Scientist: The target is a transcriptional regulator from Streptomyces microflavus, possibly just one domain of it: MTLQVATHRGPAEGVEAAHPRSARRVPATLAALAGPRHGTVSLPLHLAWSRLREFDLDQPRLQMSCYRLVLGEGMHDDLVEYLNRDLLVTMWPTLRTLISRDSRDVWEGAFDELALSARTAA

The starting binder is an antibody Fv, with its heavy chain (HC) and light chain (LC) each numbered sequentially: VH: EVQLLESGGGLEQPGGSLRLSCVVSGFTFSSYDMNWVRQAPGKGLEWVAIIHYDGSGKYHADSVKGRFTISRDDSKNTLFLQMNNLRAEDTAVYYCTTDATYSKDQGFDFWGQGTLVTVSS VL: DIVMTQSPLSLPVSPGEPASISCRSTQSDGPPPNLFVDWYLQKPGQSPQLLIYLDSNRFSGVPDRFSGSGSGTYFTLKISRVEAEDFGVYYCVQYMHPPMTFGQGTKLEIK

In silico complex, binder last:
């Protein structure tokens, strides 16, 4: 049972989006990212705001869309809850082309594992 | 039989207010997210607002944020759009529509017939 | 905001001929995200009706002459043989990244 905090900030409604979002949300370590690896993930309404709210991680396009959405709209707690370290590293060569350059630079600068994943997939 | 019936449209002056209603029947209204979508005469579709099934989340297009407020009353199966500080560019047909949900079941895709809002001096 | 750009904006077709409509996503602040689109048809004087959801799934009651595909940023709706009831304006829409945005529409009209 996961209870959504009603007063938690919703990323879609004009929380300060410019620069600090990427840098402030990055977890201290990739090991903190212990989210599910398989099966259907139901994203909370502040992340899955319209139409598609359940993502079957065993289907590649849905897996990719879920991760892009969580990376783009999620706060620190969302990242920790929904992202998995191994999946993130595996998906990173594709994911990095789907997120902003600033976000990509922050994540790759913070985690050598992601920077290496980007280079080895070329 | 599913029905979405919009009302409350009409002619208004810039700076005025209107309240649109959409009365719903034929499905469990409280289970579905709902949208307002508008279409200016001779133009394309523009999303206006969404309200989540439990009323907890409301999102508005930047063009109407601070002026329009989406709300719902599940006891009356009614969706609302409060429109304040109207502008000429708000002139459009306003549609009430279900927000399809693509989980295990196909979502419901139903649109009302629309209600015309005209804003002119 | 994610901009959905449709091509062509007007598509004259004789009944019985195939038709193809495209929709492409762009974003001014970086690369567009990996998206899914839905396709709607608005017939003259009617409200929009859903045809295709999640790029390629036909909605209930939609004939199999309609097909859709998508690559995350480029999406296509095809009609294998246009019928009289197919004329109207077609819209793609994305909803993965707020706000929800529609393409500008493609008018399928009798040649």

How does it sit?

Colleague: It covers a target loop running from W49 to R53, and the helix beyond. Target W49 rests against HC W47, I50 and Y59 and LC P98 and M100. Target R51 forms salt bridges with HC D99 and LC D38, while LC CDR-L1 lies along the helix near target R61. Every structure here, and every gain, loss or lack of change, is a computational estimate rather than a measurement.

Scientist: What happens with HC A100E/T101S and LC Y95Q?

Colleague: The HC residues, in CDR-H3, only graze target R51, with T101 also near R53. LC Y95, in CDR-L3, packs against target S50 and R51 and hydrogen-bonds to W49 through its backbone. The candidate shows a large predicted loss. No reliable pose emerges, so removing the ring is a suspect, but the blame can't be assigned.

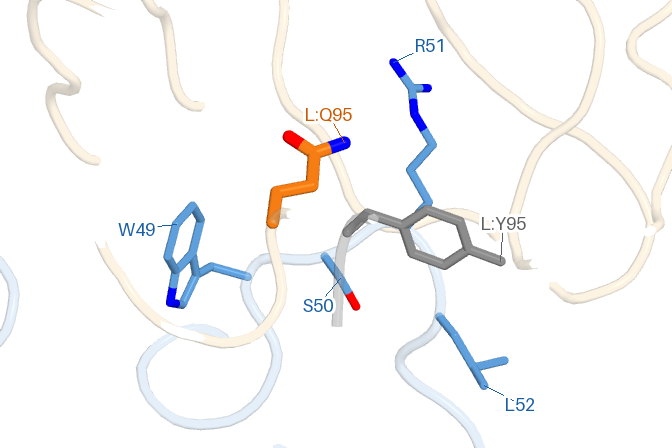
LC Y95Q beside target W49, S50, R51 and L52, with the old side chain gray, the new one orange and the target's residues blue. Each close-up shows one of several predicted models, with close polar atoms joined by dashes; the description keeps to bonds found in a majority of the models.

Scientist: How about HC I50P with LC P31I/D55Y?

Colleague: HC I50 lies against target W49 and S50, LC P31 brushes T97, and LC D55 pairs with R61. The predicted loss is large, and the placement is uncertain. Proline may distort CDR-H2, and tyrosine cannot supply the salt bridge.

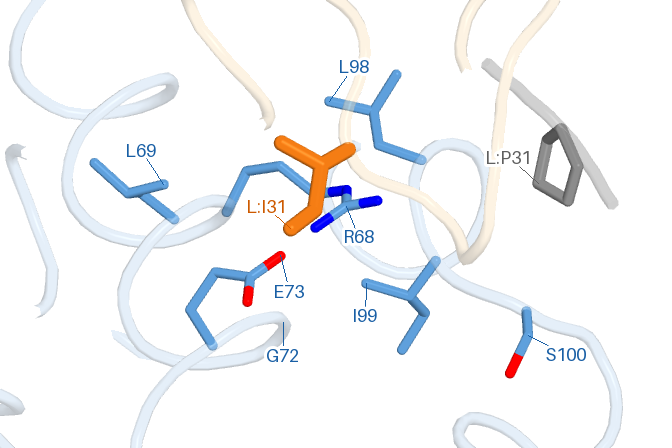
LC P31I, overlaid on the earlier pose, near target R68, L98, I99 and S100.

Scientist: And HC D33E/Y102N with LC M96L?

Colleague: HC D33 is just within reach of target R53. HC Y102 packs on R51 and shares a backbone hydrogen bond with it, and LC M96 meets L52. Again there is a large predicted loss, with no dependable pose. Asparagine may cover the arginine less well than a ring, though that isn't tested separately.

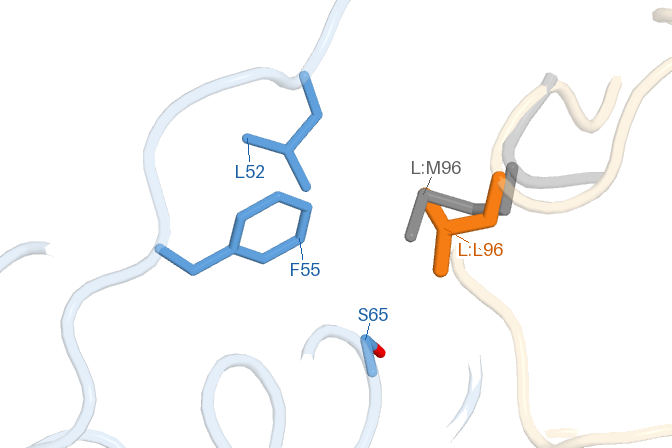
LC M96L, overlaid on the earlier pose, with target L52, F55 and S65.

Scientist: Take HC D99Q with LC P31M/P33Y.

Colleague: Besides its salt bridge, HC D99 hydrogen-bonds to target S50 and the R51 backbone. In CDR-L1, P31 skims target T97 and P33 leans on R68. This brings a predicted loss. HC Q99 still hydrogen-bonds to R51, but the charge pairing and S50 contact go, as does the backbone bond from HC Y102. LC M31 finds no lasting partner, and Y33 hardly reaches target E73. A neutral amide is probably a poorer match for the arginine.

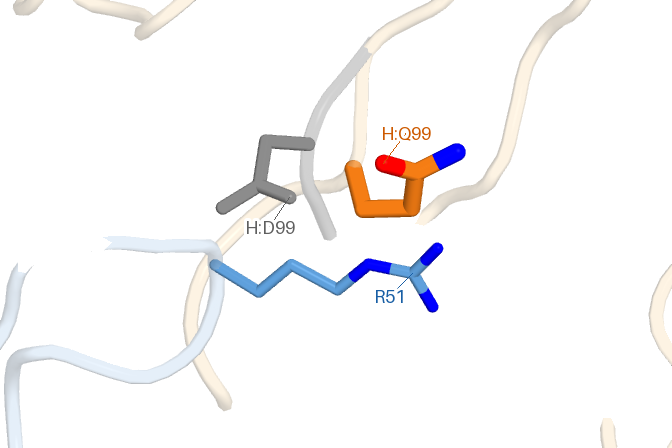
HC D99Q at target R51, with the old binder overlaid on the new pose.

Scientist: What of HC D54I with LC F36I/Y95H?

Colleague: HC D54 grazes target L45, LC F36 covers R61, L62 and S65, and LC Y95 lies on S50 and R51. The result is a predicted loss. HC I54 now packs on L45, but LC I36 scarcely reaches the helix. LC H95 keeps the W49 bond and R51 packing without S50. The reduced helix coverage may outweigh the added contact.

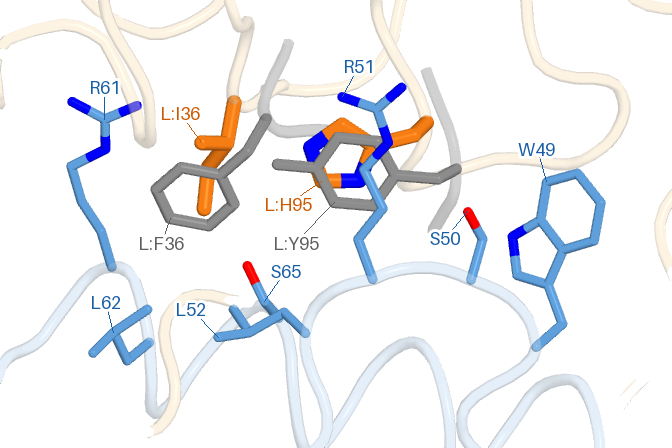
LC Y95H and F36I with target W49, S50, R51, R61, L62 and S65.

Scientist: What does HC Y53D do alone?

Colleague: That CDR-H2 tyrosine rests on target L45. Replacing it is enough for a large predicted loss, leaving no trustworthy pose. Target R53 is nearby, but a short, charged side chain apparently cannot stand in for a ring beside the leucine.

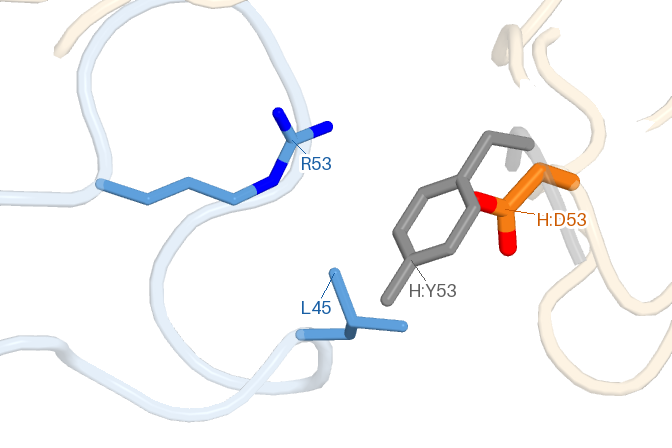
HC Y53D near target L45 and R53.

Scientist: And LC Y95F alone?

Colleague: It removes only the hydroxyl from the ring lying on target S50 and R51. That gives a predicted gain, and the candidate becomes the running best. F95 keeps the same contacts, including the backbone bond to W49. HC A100 now packs on R51, while HC Y102 loses its backbone bond there. Perhaps the hydroxyl is costly to bury, but the contacts don't settle it.

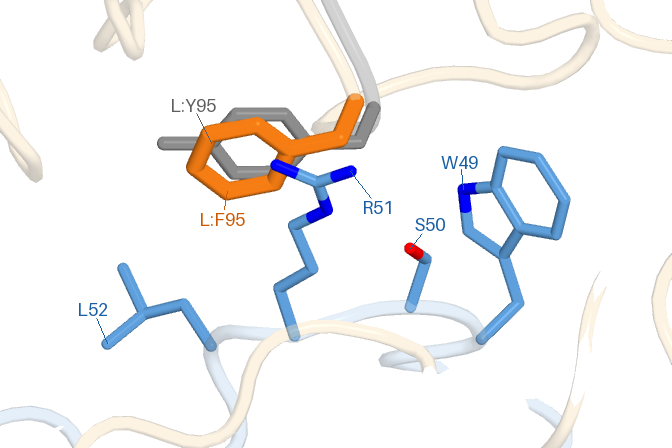
LC Y95F beside target W49, S50, R51 and L52.

Scientist: From there, what about LC P32K/L35F/F95L?

Colleague: P32 lightly touches target L98, the L35 backbone hydrogen-bonds to R61, and F95 sits on the target loop. A large predicted loss follows, without a credible pose. Leucine lacks the flat ring, and lysine adds positive charge near an arginine-rich surface, so either could contribute.

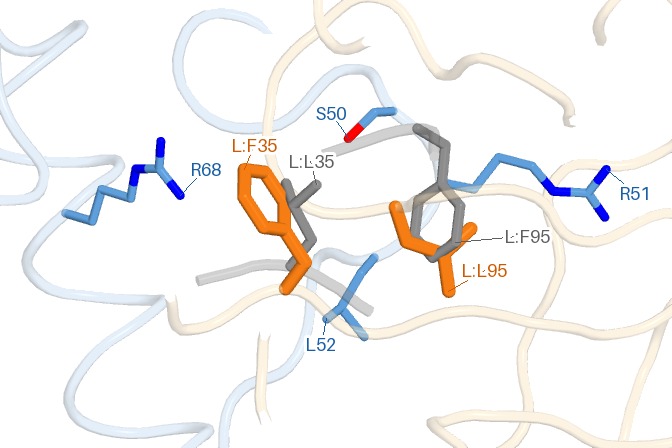
LC F95L and L35F with target S50, R51, L52 and R68.

Scientist: How does HC Y53R with LC P31H/F36V fare?

Colleague: HC Y53 contacts target L45, LC P31 brushes T97, and LC F36 now spans L52, R61 and L62. This candidate comes out as a predicted loss. HC R53 sits close to the target's own R53, LC V36 only skims S65, and LC H31 has no stable contact. Charge repulsion and lost packing are both plausible causes.

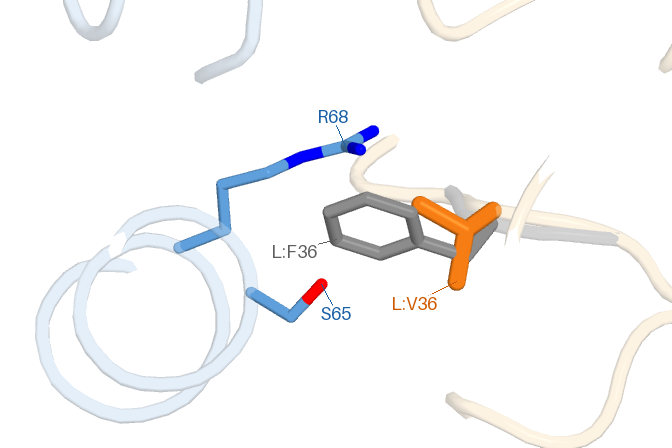
LC F36V near target S65 and R68, with the old binder overlaid on the new pose.

Scientist: Suppose we make HC D99T/Y102L and LC F36E.

Colleague: HC D99 and Y102 both engage target R51, and LC F36 bridges L52 and the helix. The predicted loss is large, and no pose is convincing. Removing the salt bridge while putting a charge beside target leucines probably disturbs both patches.

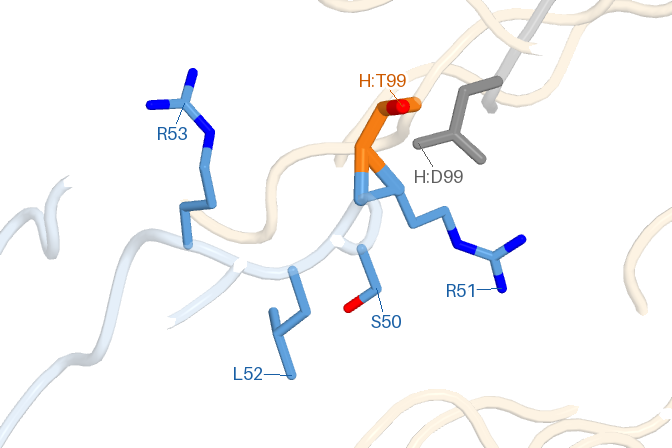
HC D99T with target S50, R51, L52 and R53.

Scientist: What about HC Y53W/Q106G with LC N34F?

Colleague: HC Y53 sits on target L45, HC Q106 has no regular partner, and LC N34 touches L98. Together they yield a predicted gain and are carried forward as the running best. LC F34 spreads across target R61, M64, S65, R68 and L98, and LC P31 settles against L98, I99 and S100. Neither new HC residue holds a steady contact. A ring filling the space between the helices is the likeliest explanation, though no candidate isolates it.

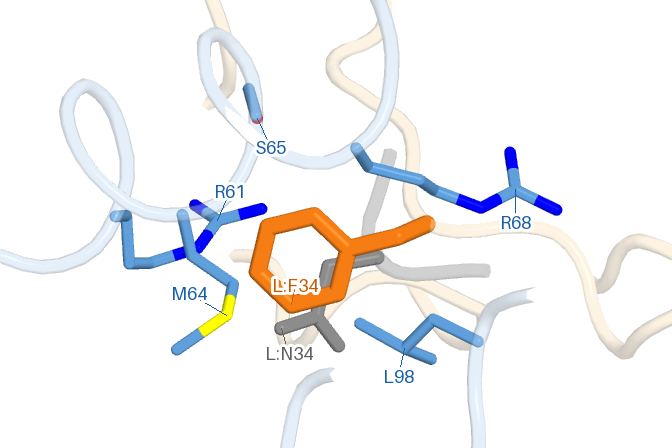
LC N34F among target R61, M64, S65, R68 and L98.

Scientist: And HC D33N with LC P32E/H97Y?

Colleague: In the running best, HC D33 forms a salt bridge with target R53. The LC P32 backbone and LC H97 both hydrogen-bond to R68. Here there is a predicted gain, so all these substitutions stay. HC N33 gives up the salt bridge and just grazes target L45 and W49. LC E32 makes a backbone-to-backbone bond with T97 and packs on L98, while LC Y97 both bonds to and packs on R68. HC W53 also meets L45. Better seating of the LC loops may more than repay the lost charge pair.

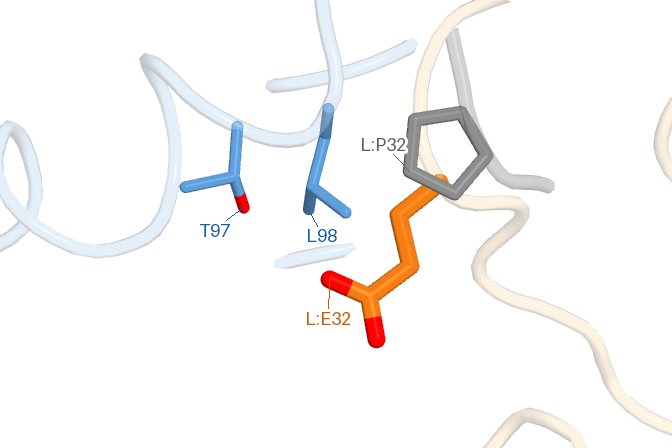
LC P32E beside target T97 and L98.

Scientist: What happens with HC H52Y and LC F95W/P98G?

Colleague: HC H52 packs on target L45 and hydrogen-bonds to the W49 backbone. LC F95 lies on R51, and LC P98 on W49. The candidate suffers a large predicted loss, with its pose unresolved. Bigger rings may crowd the target loop, and glycine removes part of the tryptophan's pocket.

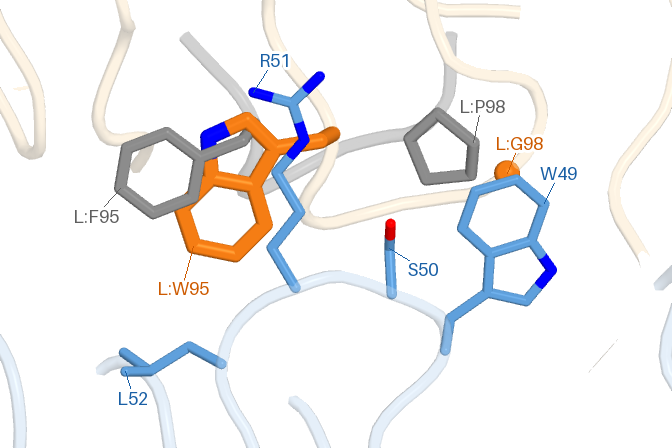
LC F95W and P98G with target W49, S50, R51 and L52.

Scientist: How about HC W53S/D99S with LC F34H?

Colleague: HC W53 covers target L45, HC D99 holds S50 and R51, and LC F34 lies against R61, M64, S65 and L98. They produce a large predicted loss and no reliable pose. Hydrophobic cover and a salt bridge are sacrificed together, so their shares are unclear.

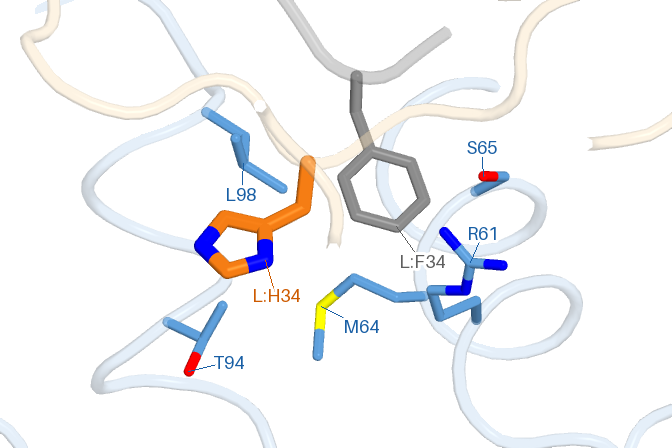
LC F34H near target R61, M64, S65 and L98.

Scientist: Which design is best overall?

Colleague: The one carrying HC D33N/Y53W/Q106G and LC P32E/N34F/Y95F/H97Y. It shows a large predicted gain over the start, with a confidently modelled interface: VH: EVQLLESGGGLEQPGGSLRLSCVVSGFTFSSYNMNWVRQAPGKGLEWVAIIHWDGSGKYHADSVKGRFTISRDDSKNTLFLQMNNLRAEDTAVYYCTTDATYSKDGGFDFWGQGTLVTVSS VL: DIVMTQSPLSLPVSPGEPASISCRSTQSDGPEPFLFVDWYLQKPGQSPQLLIYLDSNRFSGVPDRFSGSGSGTYFTLKISRVEAEDFGVYYCVQFMYPPMTFGQGTKLEIK

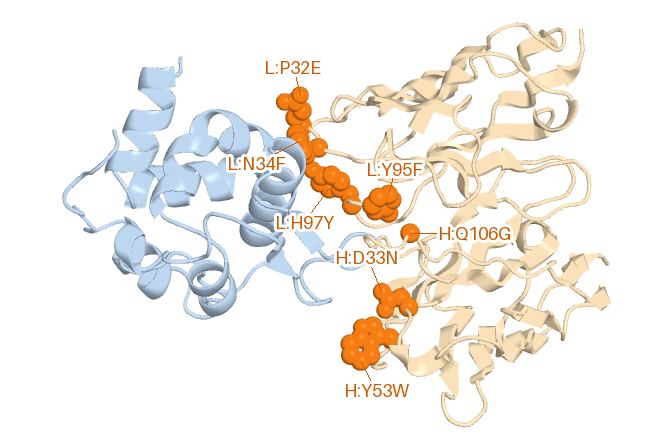
The final complex, with the target pale blue, the binder pale orange and side chains that differ from the start as orange spheres.

Scientist: So what does this target want from a binder?

Colleague: The predictions favor enclosing target W49 with HC W47, I50 and Y59 and LC P98 and M100, with HC H52 bonding to its backbone. They favor acids facing the central arginines: HC D99 and LC D38 for R51, and LC D55 for R61. Rings suit the surrounding surface, with phenylalanine at LC 95 over R51, phenylalanines at LC 34 and 36 along the helix, LC Y97 at R68, and a large aromatic at HC 53 beside L45.

They argue against a charge at HC 53, removing the acid at HC 99, shrinking LC F36, or replacing LC F95 with a bulkier or nonaromatic side chain. Only LC Y95F and HC Y53D are tested alone, so the other preferences rest on modelled contacts and grouped substitutions.